# Shaping a minibinder against an Acinetobacter peptidase A2 domain

Target sequence: MPSVNLPLFNNSAIIQALVLPSVPRLEELTRQGLPPPPPQHVNLLVDSGASGTCIDATFLQRLNLNPTSKVPVLTPSTNGVPFYVDCYDVQLLVFHNNILDGTQTVQTPILNHHQSLRVTGNSMAGQGIDGLLGMDVLKHCLFTINGKVNSFSLWW

Starting binder sequence: DDDIAKEVIESIRFLIKILSKKAKDPDDDDDEDEKALFESILRYLKFSLEYLQRLASKPDSDETKEEFKEYKESWKEFVEIFKEIFKDFFEQ

The predicted pose of the binder on its target:
Amino acid sequence: MPSVNLPLFNNSAIIQALVLPSVPRLEELTRQGLPPPPPQHVNLLVDSGASGTCIDATFLQRLNLNPTSKVPVLTPSTNGVPFYVDCYDVQLLVFHNNILDGTQTVQTPILNHHQSLRVTGNSMAGQGIDGLLGMDVLKHCLFTINGKVNSFSLWW
Amino acid sequence: DDDIAKEVIESIRFLIKILSKKAKDPDDDDDEDEKALFESILRYLKFSLEYLQRLASKPDSDETKEEFKEYKESWKEFVEIFKEIFKDFFEQ
């Protein structure tokens, strides 16, 4: 079972991940002979209070993705009127490390089951993170925080 | 064409080799989704390698050079992250 086991950073569970175009998008680029975009490295806050996963739009723009849908978002600042945020289909590759206790990495270093994940493209400027990993993903995981040793784990 | 492009190409070749070995010898649980994921990543990396090799072999034009520069720098950033993640494999 793949896992991440890391110290908390400023009381936050932050993981590293790669964002790639969805499988259908990559197949289309290949068929058309268009340049494949490089993967985008992001730091995500693991956030069980977020219903969905979001990624800063600049990373999605670098992947040259087209929005696949829109979702309404309501905040107190919208005065009860929703505003719409673009959604994108991506692959999310979460890094895992099978060895954190011995400082050696000898196993599969990248493994992720999220071949096509719908994410919203939000601005995260000035927040020190590149997005949120929400309950759409976390509901399939074992996520624990151990404040006694300032650490967290995420198993999928 | 340049040393950065060669380094990026060599790093992608190595990643393809590692992932191809994992695809041929999967873990105990031969999950259909896991096999599909590795195959998708391998296809993506092989296509990316082919594209980068074509760019490195073409005569430069002003437009091709600028597009290639940004593309190469983005791949270099990925390769540096990849080397950090897999540094035990690269140093052994």
């Amino acid at each position: 079972m793949p896992s991440v086991n890391l110290p908390l950073f400023n009381n936050s569970a932050i993981i590293q991940a790669l964002v790639l175009p969805s499988v259908p998008r990559l197949e289309e680029l290949t068929r058309q002979g268009l340049p494949p975009p490089p993967p985008q490295h992001v730091n995500l806050l693991v956030d069980s209070g977020a219903s969905g996963t979001c990624i800063d739009a600049t990373f999605l723009q670098r992947l040259n993705l087209n929005p696949t849908s829109k979702v309404p978002v309501l905040t107190p600042s919208t005065n009860g009127v929703p505003f719409y945020v673009d959604c994108y289909d991506v692959q999310l590759l979460v890094f895992h490390n099978n060895i954190l206790d011995g400082t050696q990495t000898v196993q599969t270093p990248i493994l992720n089951h999220h071949q096509s994940l719908r994410v919203t493209g939000n601005s995260m400027a000035g927040q020190g993170i590149d997005g949120l990993l929400g309950m759409d993903v976390l509901k399939h995981c074992l996520f624990t925080i151990n404040g006694k040793v300032n650490s967290f784990s995420l198993w999928w | 064409d340049d040393d950065i492009a060669k380094e990026v190409i060599e790093s992608i070749r190595f990643l393809i080799k590692i992932l191809s070995k994992k695809a041929k010898d999967p873990d105990d649980d031969d999950d259909e989704d896991e096999k599909a994921l590795f195959e998708s990543i391998l296809r993506y990396l092989k296509f990316s390698l082919e594209y980068l090799q074509r760019l490195a072999s073409k005569p430069d034009s002003d437009e091709t050079k600028e597009e290639f520069k940004e593309y190469k720098e983005s791949w270099k950033e990925f390769v540096e992250i990849f080397k950090e993640i897999f540094k035990d494999f690269f140093e052994q």

The target comes from an Acinetobacter peptidase A2 domain-containing protein. Its site includes a proline-rich loop (Pro35 to Pro39), a helix bearing Leu26 and Thr30, and strands carrying Leu18, Leu93 and Pro109. The 92-residue binder meets it mainly through helices 2 and 3.

None of these binders has been made or assayed, so every structure and binding effect is a prediction. Each candidate is built on, and compared with, the best design so far, called the incumbent.

## 1. E34D and F78W

Q: Binder Glu34, on helix 2, has no steady target contact, while Phe78, on helix 3, rests against target Leu18 and Pro39. What follows from E34D with F78W?

A: The candidate is expected to be a far weaker binder, and no reliable pose emerges. Tryptophan may be too bulky here, though the mutations cannot be separated.

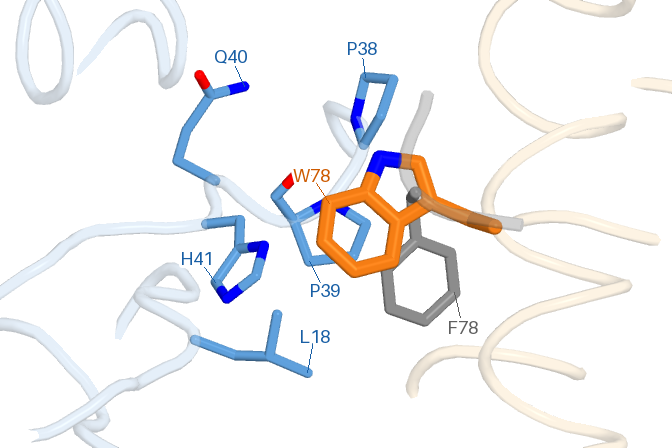
F78W near target Leu18, Pro38 and Pro39, with the old side chain gray, the new one orange and target residues blue. Throughout, dashed lines are the polar contacts of just the one model drawn; the text follows the consensus of the predictions, so the two can differ.

## 2. I41A

Q: Ile41, on binder helix 2, lies against target Leu93. What does I41A do?

A: It is predicted to impair binding severely, leaving the binder's placement uncertain. Alanine probably cannot fill the hydrophobic space that isoleucine occupies.

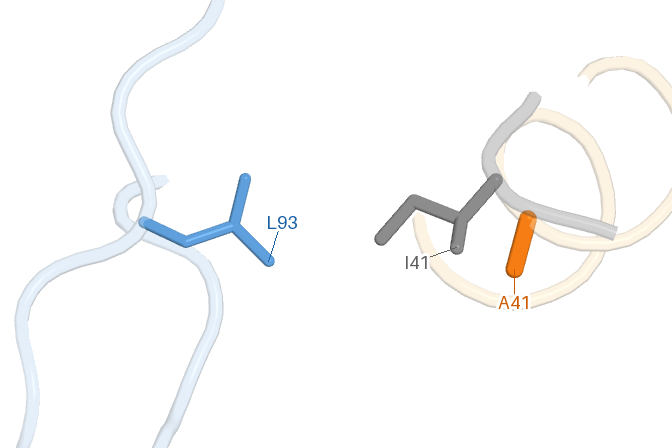
I41A beside target Leu93.

## 3. W75D

Q: Trp75, on binder helix 3, covers target Pro38 and Pro39. How does W75D fare?

A: A much weaker binder is expected, with no dependable pose. Proline rings pair well with aromatic faces, and a small, charged aspartate is likely a poor substitute.

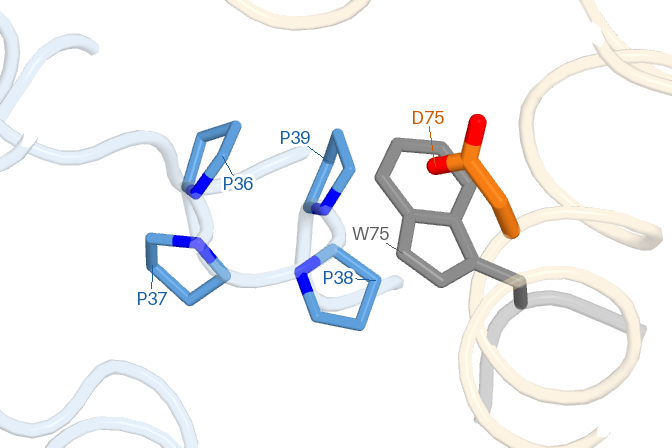
W75D beside target Pro36 to Pro39.

## 4. S48A and F86I

Q: Binder Ser48, on helix 2, grazes target Pro36, and Phe86, on helix 3, contacts Pro109. What comes of S48A with F86I?

A: The pair is predicted to improve binding, and this candidate becomes the incumbent. Ala48 still grazes Pro36, and Ile86 has no steady contact. Elsewhere, binder Trp75 gains a hydrogen bond to the Pro36 backbone, and Phe82 reaches target Leu18. The helices may settle better, but neither mutation can be credited alone.

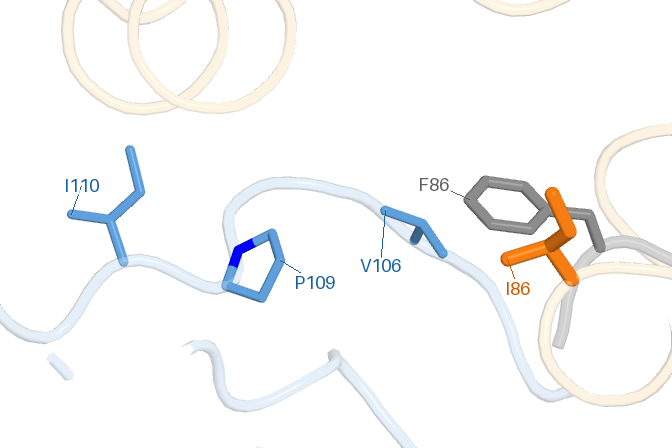
F86I near target Val106, Pro109 and Ile110.

## 5. F47L and Y51W

Q: On binder helix 2, Phe47 touches target Leu29, Thr30 and Pro36, while Tyr51 lines Leu34, Pro35 and Pro36. What about F47L with Y51W?

A: Predicted binding is about the same, so the incumbent stays. Leu47 loses Leu29, Trp51 adds Gly33, and binder Arg43 forms a salt bridge with target Glu27. Gains and losses may cancel.

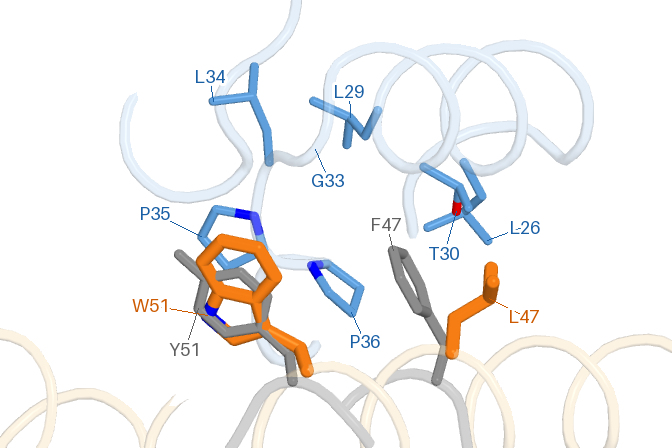
F47L and Y51W near target Leu29, Thr30 and Gly33 to Pro36.

## 6. L37K and F78L

Q: Binder Leu37, on helix 2, meets target Leu93, Pro109 and Ile110, and Phe78 meets Leu18, Pro38 and Pro39. Where do L37K and F78L lead?

A: Together they are predicted to impair binding greatly. The binder shifts, with Lys37 touching target His113 instead and Leu78 keeping only Leu18. Binder Trp75 loses Pro37 and its hydrogen bond. Either a charge on a hydrophobic patch or the missing aromatic ring could be responsible.

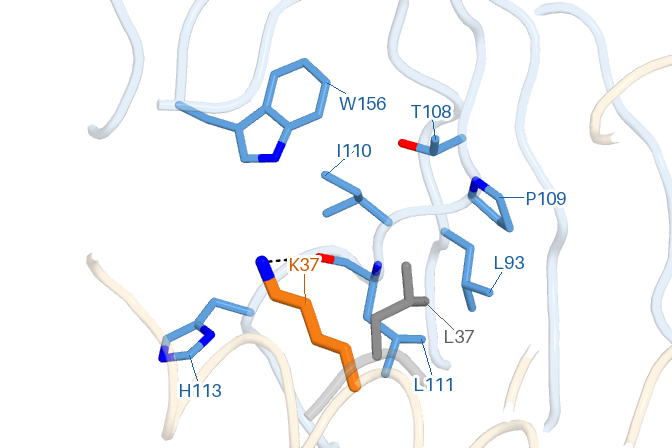
L37K near target Leu93, Pro109, Ile110 and His113.

## 7. D33S and E34H

Q: On binder helix 2, Asp33 brushes target His113 and Glu34 now leans on Thr108. What do D33S and E34H bring?

A: Binding is expected to hold level, and neither is kept. In a shifted pose, Ser33 has no steady contact, His34 meets target Pro2 and Ile110, and binder Ile86 reaches Pro109. These contacts seem merely to replace the old ones.

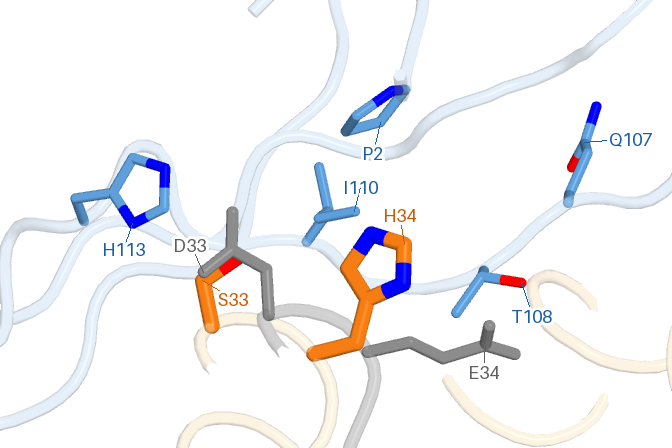
D33S and E34H near target Pro2, Thr108, Ile110 and His113.

## 8. F47A

Q: Binder Phe47 sits against target Leu29, Thr30 and Pro36. What is the effect of F47A?

A: Little change in binding is predicted, and the incumbent remains. The pose moves, and Ala47 only skims Thr30 and Pro36. Despite its contacts, the ring apparently contributes little.

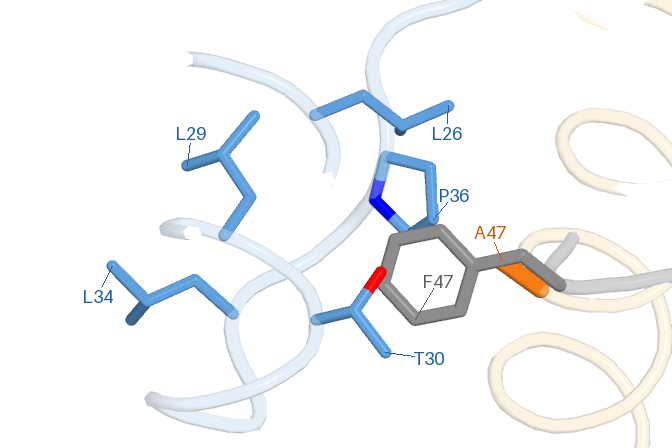
F47A near target Leu29, Thr30 and Pro36.

## 9. Q92E

Q: Gln92, the binder's last residue, lightly touches target Thr105. What happens with Q92E?

A: The candidate is expected to be neither stronger nor weaker, and is set aside. Glu92 makes no steady contact, so this end probably matters little.

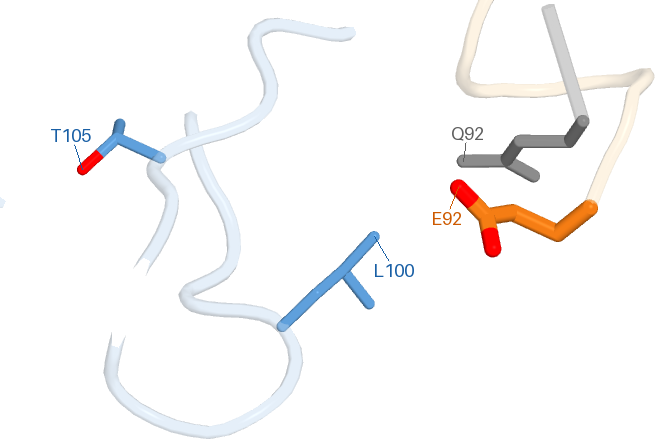
Q92E near target Leu100 and Thr105.

## 10. F47L and W75M

Q: Binder Phe47 contacts target Leu29, Thr30 and Pro36, while Trp75 spans Pro37 to Pro39 and hydrogen-bonds to Pro36. How does F47L with W75M compare?

A: This is expected to be a weaker binder. Leu47 keeps those partners, but Met75 retains only Pro38. As the pose shifts, binder Tyr51 loses Pro36 and Arg54 gains a hydrogen bond to target Gly33. Since position 47 tolerates even alanine, W75M is the likelier cause, though it is not tried alone.

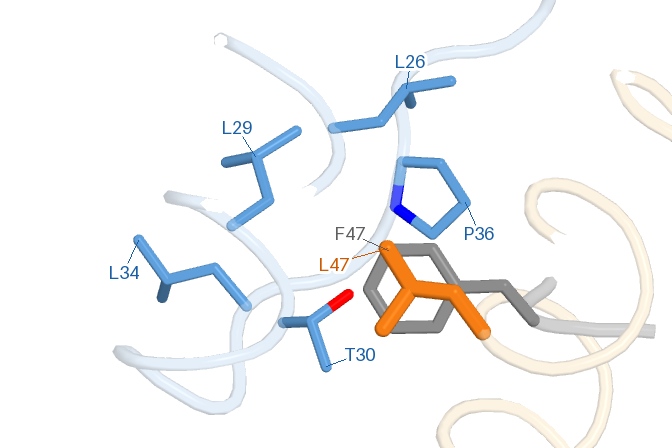
F47L near target Leu29, Thr30 and Pro36.

## 11. E34L

Q: Binder Glu34 rests on target Thr108. What does E34L change?

A: Predicted binding hardly moves, and glutamate stays. Leu34 touches the same threonine, suggesting that this contact does not depend on charge.

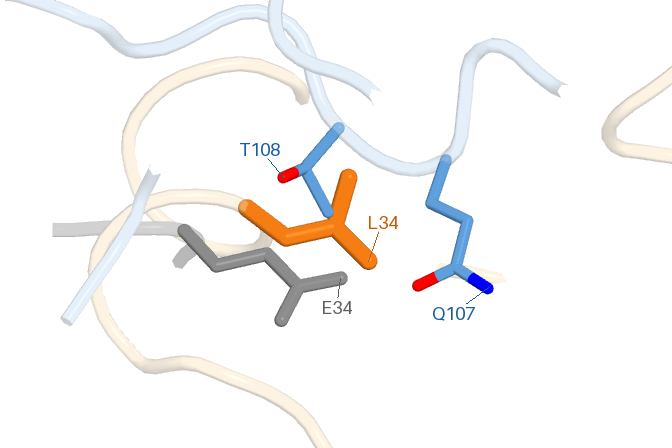
E34L beside target Gln107 and Thr108.

## 12. L37G

Q: Binder Leu37 presses against target Leu93, Pro109 and Ile110. How does L37G turn out?

A: It is predicted to improve binding greatly, giving a new incumbent. Gly37 only grazes Leu93 and Ile110 to Asn112. Farther along, binder Arg43 and Phe47 gain target Leu26, and Arg43 forms a salt bridge with Glu27. Glycine usually destabilizes helices, but removing the side chain here may let helix 2 seat more snugly.

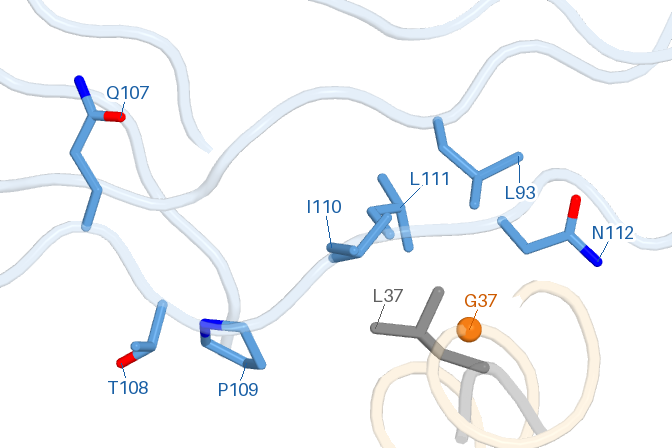
L37G near target Leu93 and Pro109 to Asn112.

## 13. W75I

Q: Binder Trp75 still covers target Pro37 to Pro39 and hydrogen-bonds to the Pro36 backbone. What results from W75I?

A: A weaker binder is expected. Ile75 scarcely reaches Pro38. Binder Arg43 loses Leu26 and Glu27, and Tyr44 loses Leu20, although helix 2 picks up target His113 and Leu93. Isoleucine is hydrophobic but lacks the broad ring and hydrogen-bond donor that likely suit this loop.

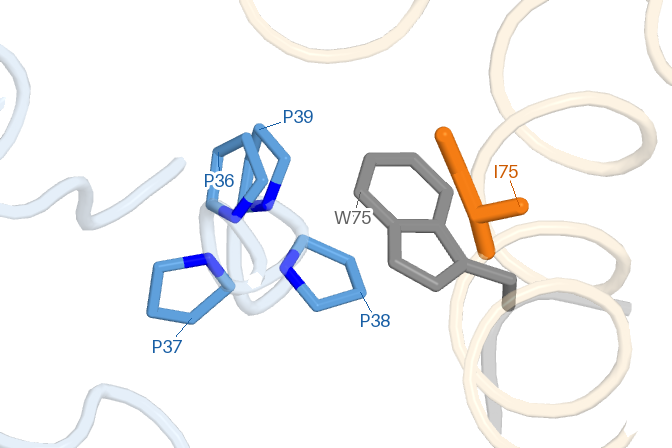
W75I beside target Pro36 to Pro39.

## 14. S40I and E73K

Q: Binder Ser40, on helix 2, hydrogen-bonds to target Gln91, while Glu73, on helix 3, has no steady contact. What do S40I and E73K do?

A: They leave predicted binding roughly unchanged and are not adopted. Ile40 meets target Leu93 and Asn112, and Lys73 stays clear. The new packing may offset the lost hydrogen bond, along with the Arg43 salt bridge and binder contacts with Leu26, which also disappear.

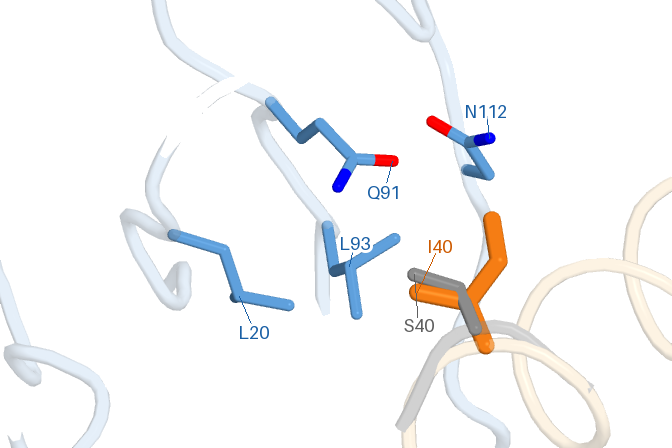
S40I near target Gln91, Leu93 and Asn112.

## 15. W75L

Q: Binder Trp75 lies along target Pro36 to Pro39. How does W75L compare?

A: The mutation is predicted to impair binding. Leu75 makes only glancing contact with Pro38. Binder Arg43 trades Leu26 and Glu27 for Val23, Tyr44 loses Pro21, and Ser40 and Ile41 gain Leu93. Hydrophobicity alone again seems insufficient.

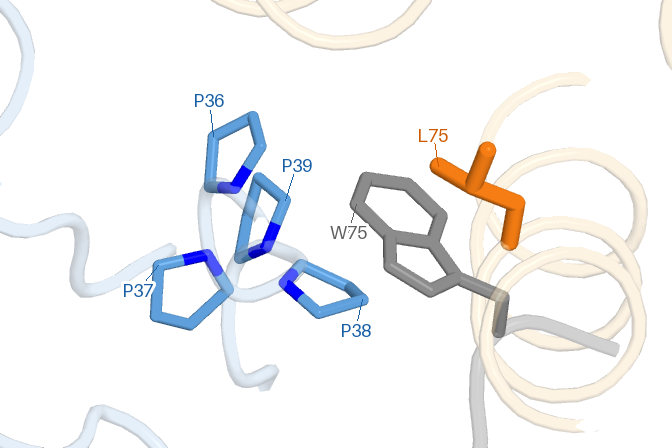
W75L beside target Pro36 to Pro39.

## 16. A48W

Q: Binder Ala48 just reaches target Pro36. What follows from A48W?

A: The candidate is expected to be a far weaker binder, and no trustworthy pose is found. A space that accepts serine or alanine probably has no room for tryptophan.

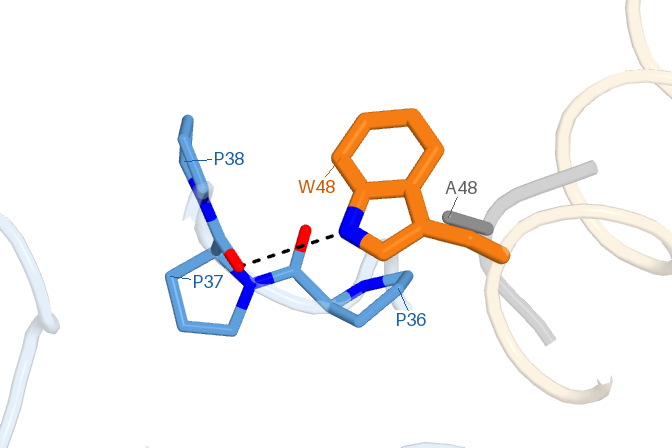
A48W beside target Pro36 to Pro38.

## What this target wants

The best design carries S48A, F86I and L37G. Its interface is modelled with confidence, and it is expected to be a far stronger binder than the starting design.

Final binder sequence: DDDIAKEVIESIRFLIKILSKKAKDPDDDDDEDEKAGFESILRYLKFALEYLQRLASKPDSDETKEEFKEYKESWKEFVEIFKEIIKDFFEQ

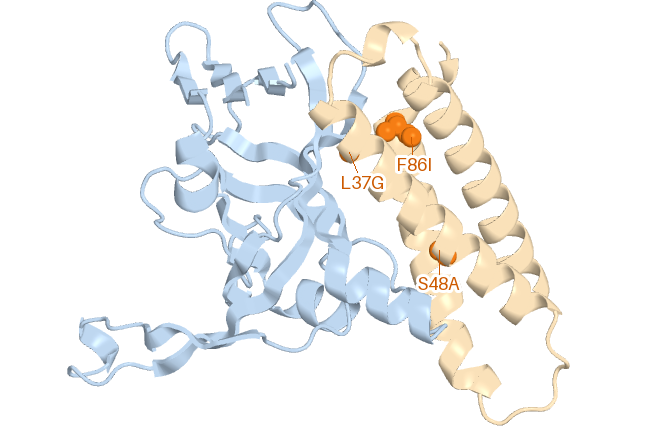
The final complex, with the target pale blue, the binder pale orange and side chains that differ from the start as orange spheres.

The predictions favor aromatic side chains around the target's proline-rich loop, supplied by binder Tyr44, Tyr51, Tyr71, Trp75 and Phe78. Tyr44, Tyr71 and Trp75 also hydrogen-bond to its backbone. The evidence is clearest for Trp75, as every candidate replacing it fares worse. Both candidates altering Phe78 also suffer, though each carries another mutation.

On binder helix 2, the predictions favor glycine at 37, a substantial hydrophobic side chain at 41 and a small one at 48. Arg43 pairs with target Glu27, while binder Phe82 and Ile85 cover target Phe95, although these contacts are not probed directly. Binder positions 34, 47 and 92 appear tolerant.

The predictions argue against shrinking Ile41, crowding position 48, or giving position 75 a charged or aliphatic side chain, and they suggest caution with lysine at 37.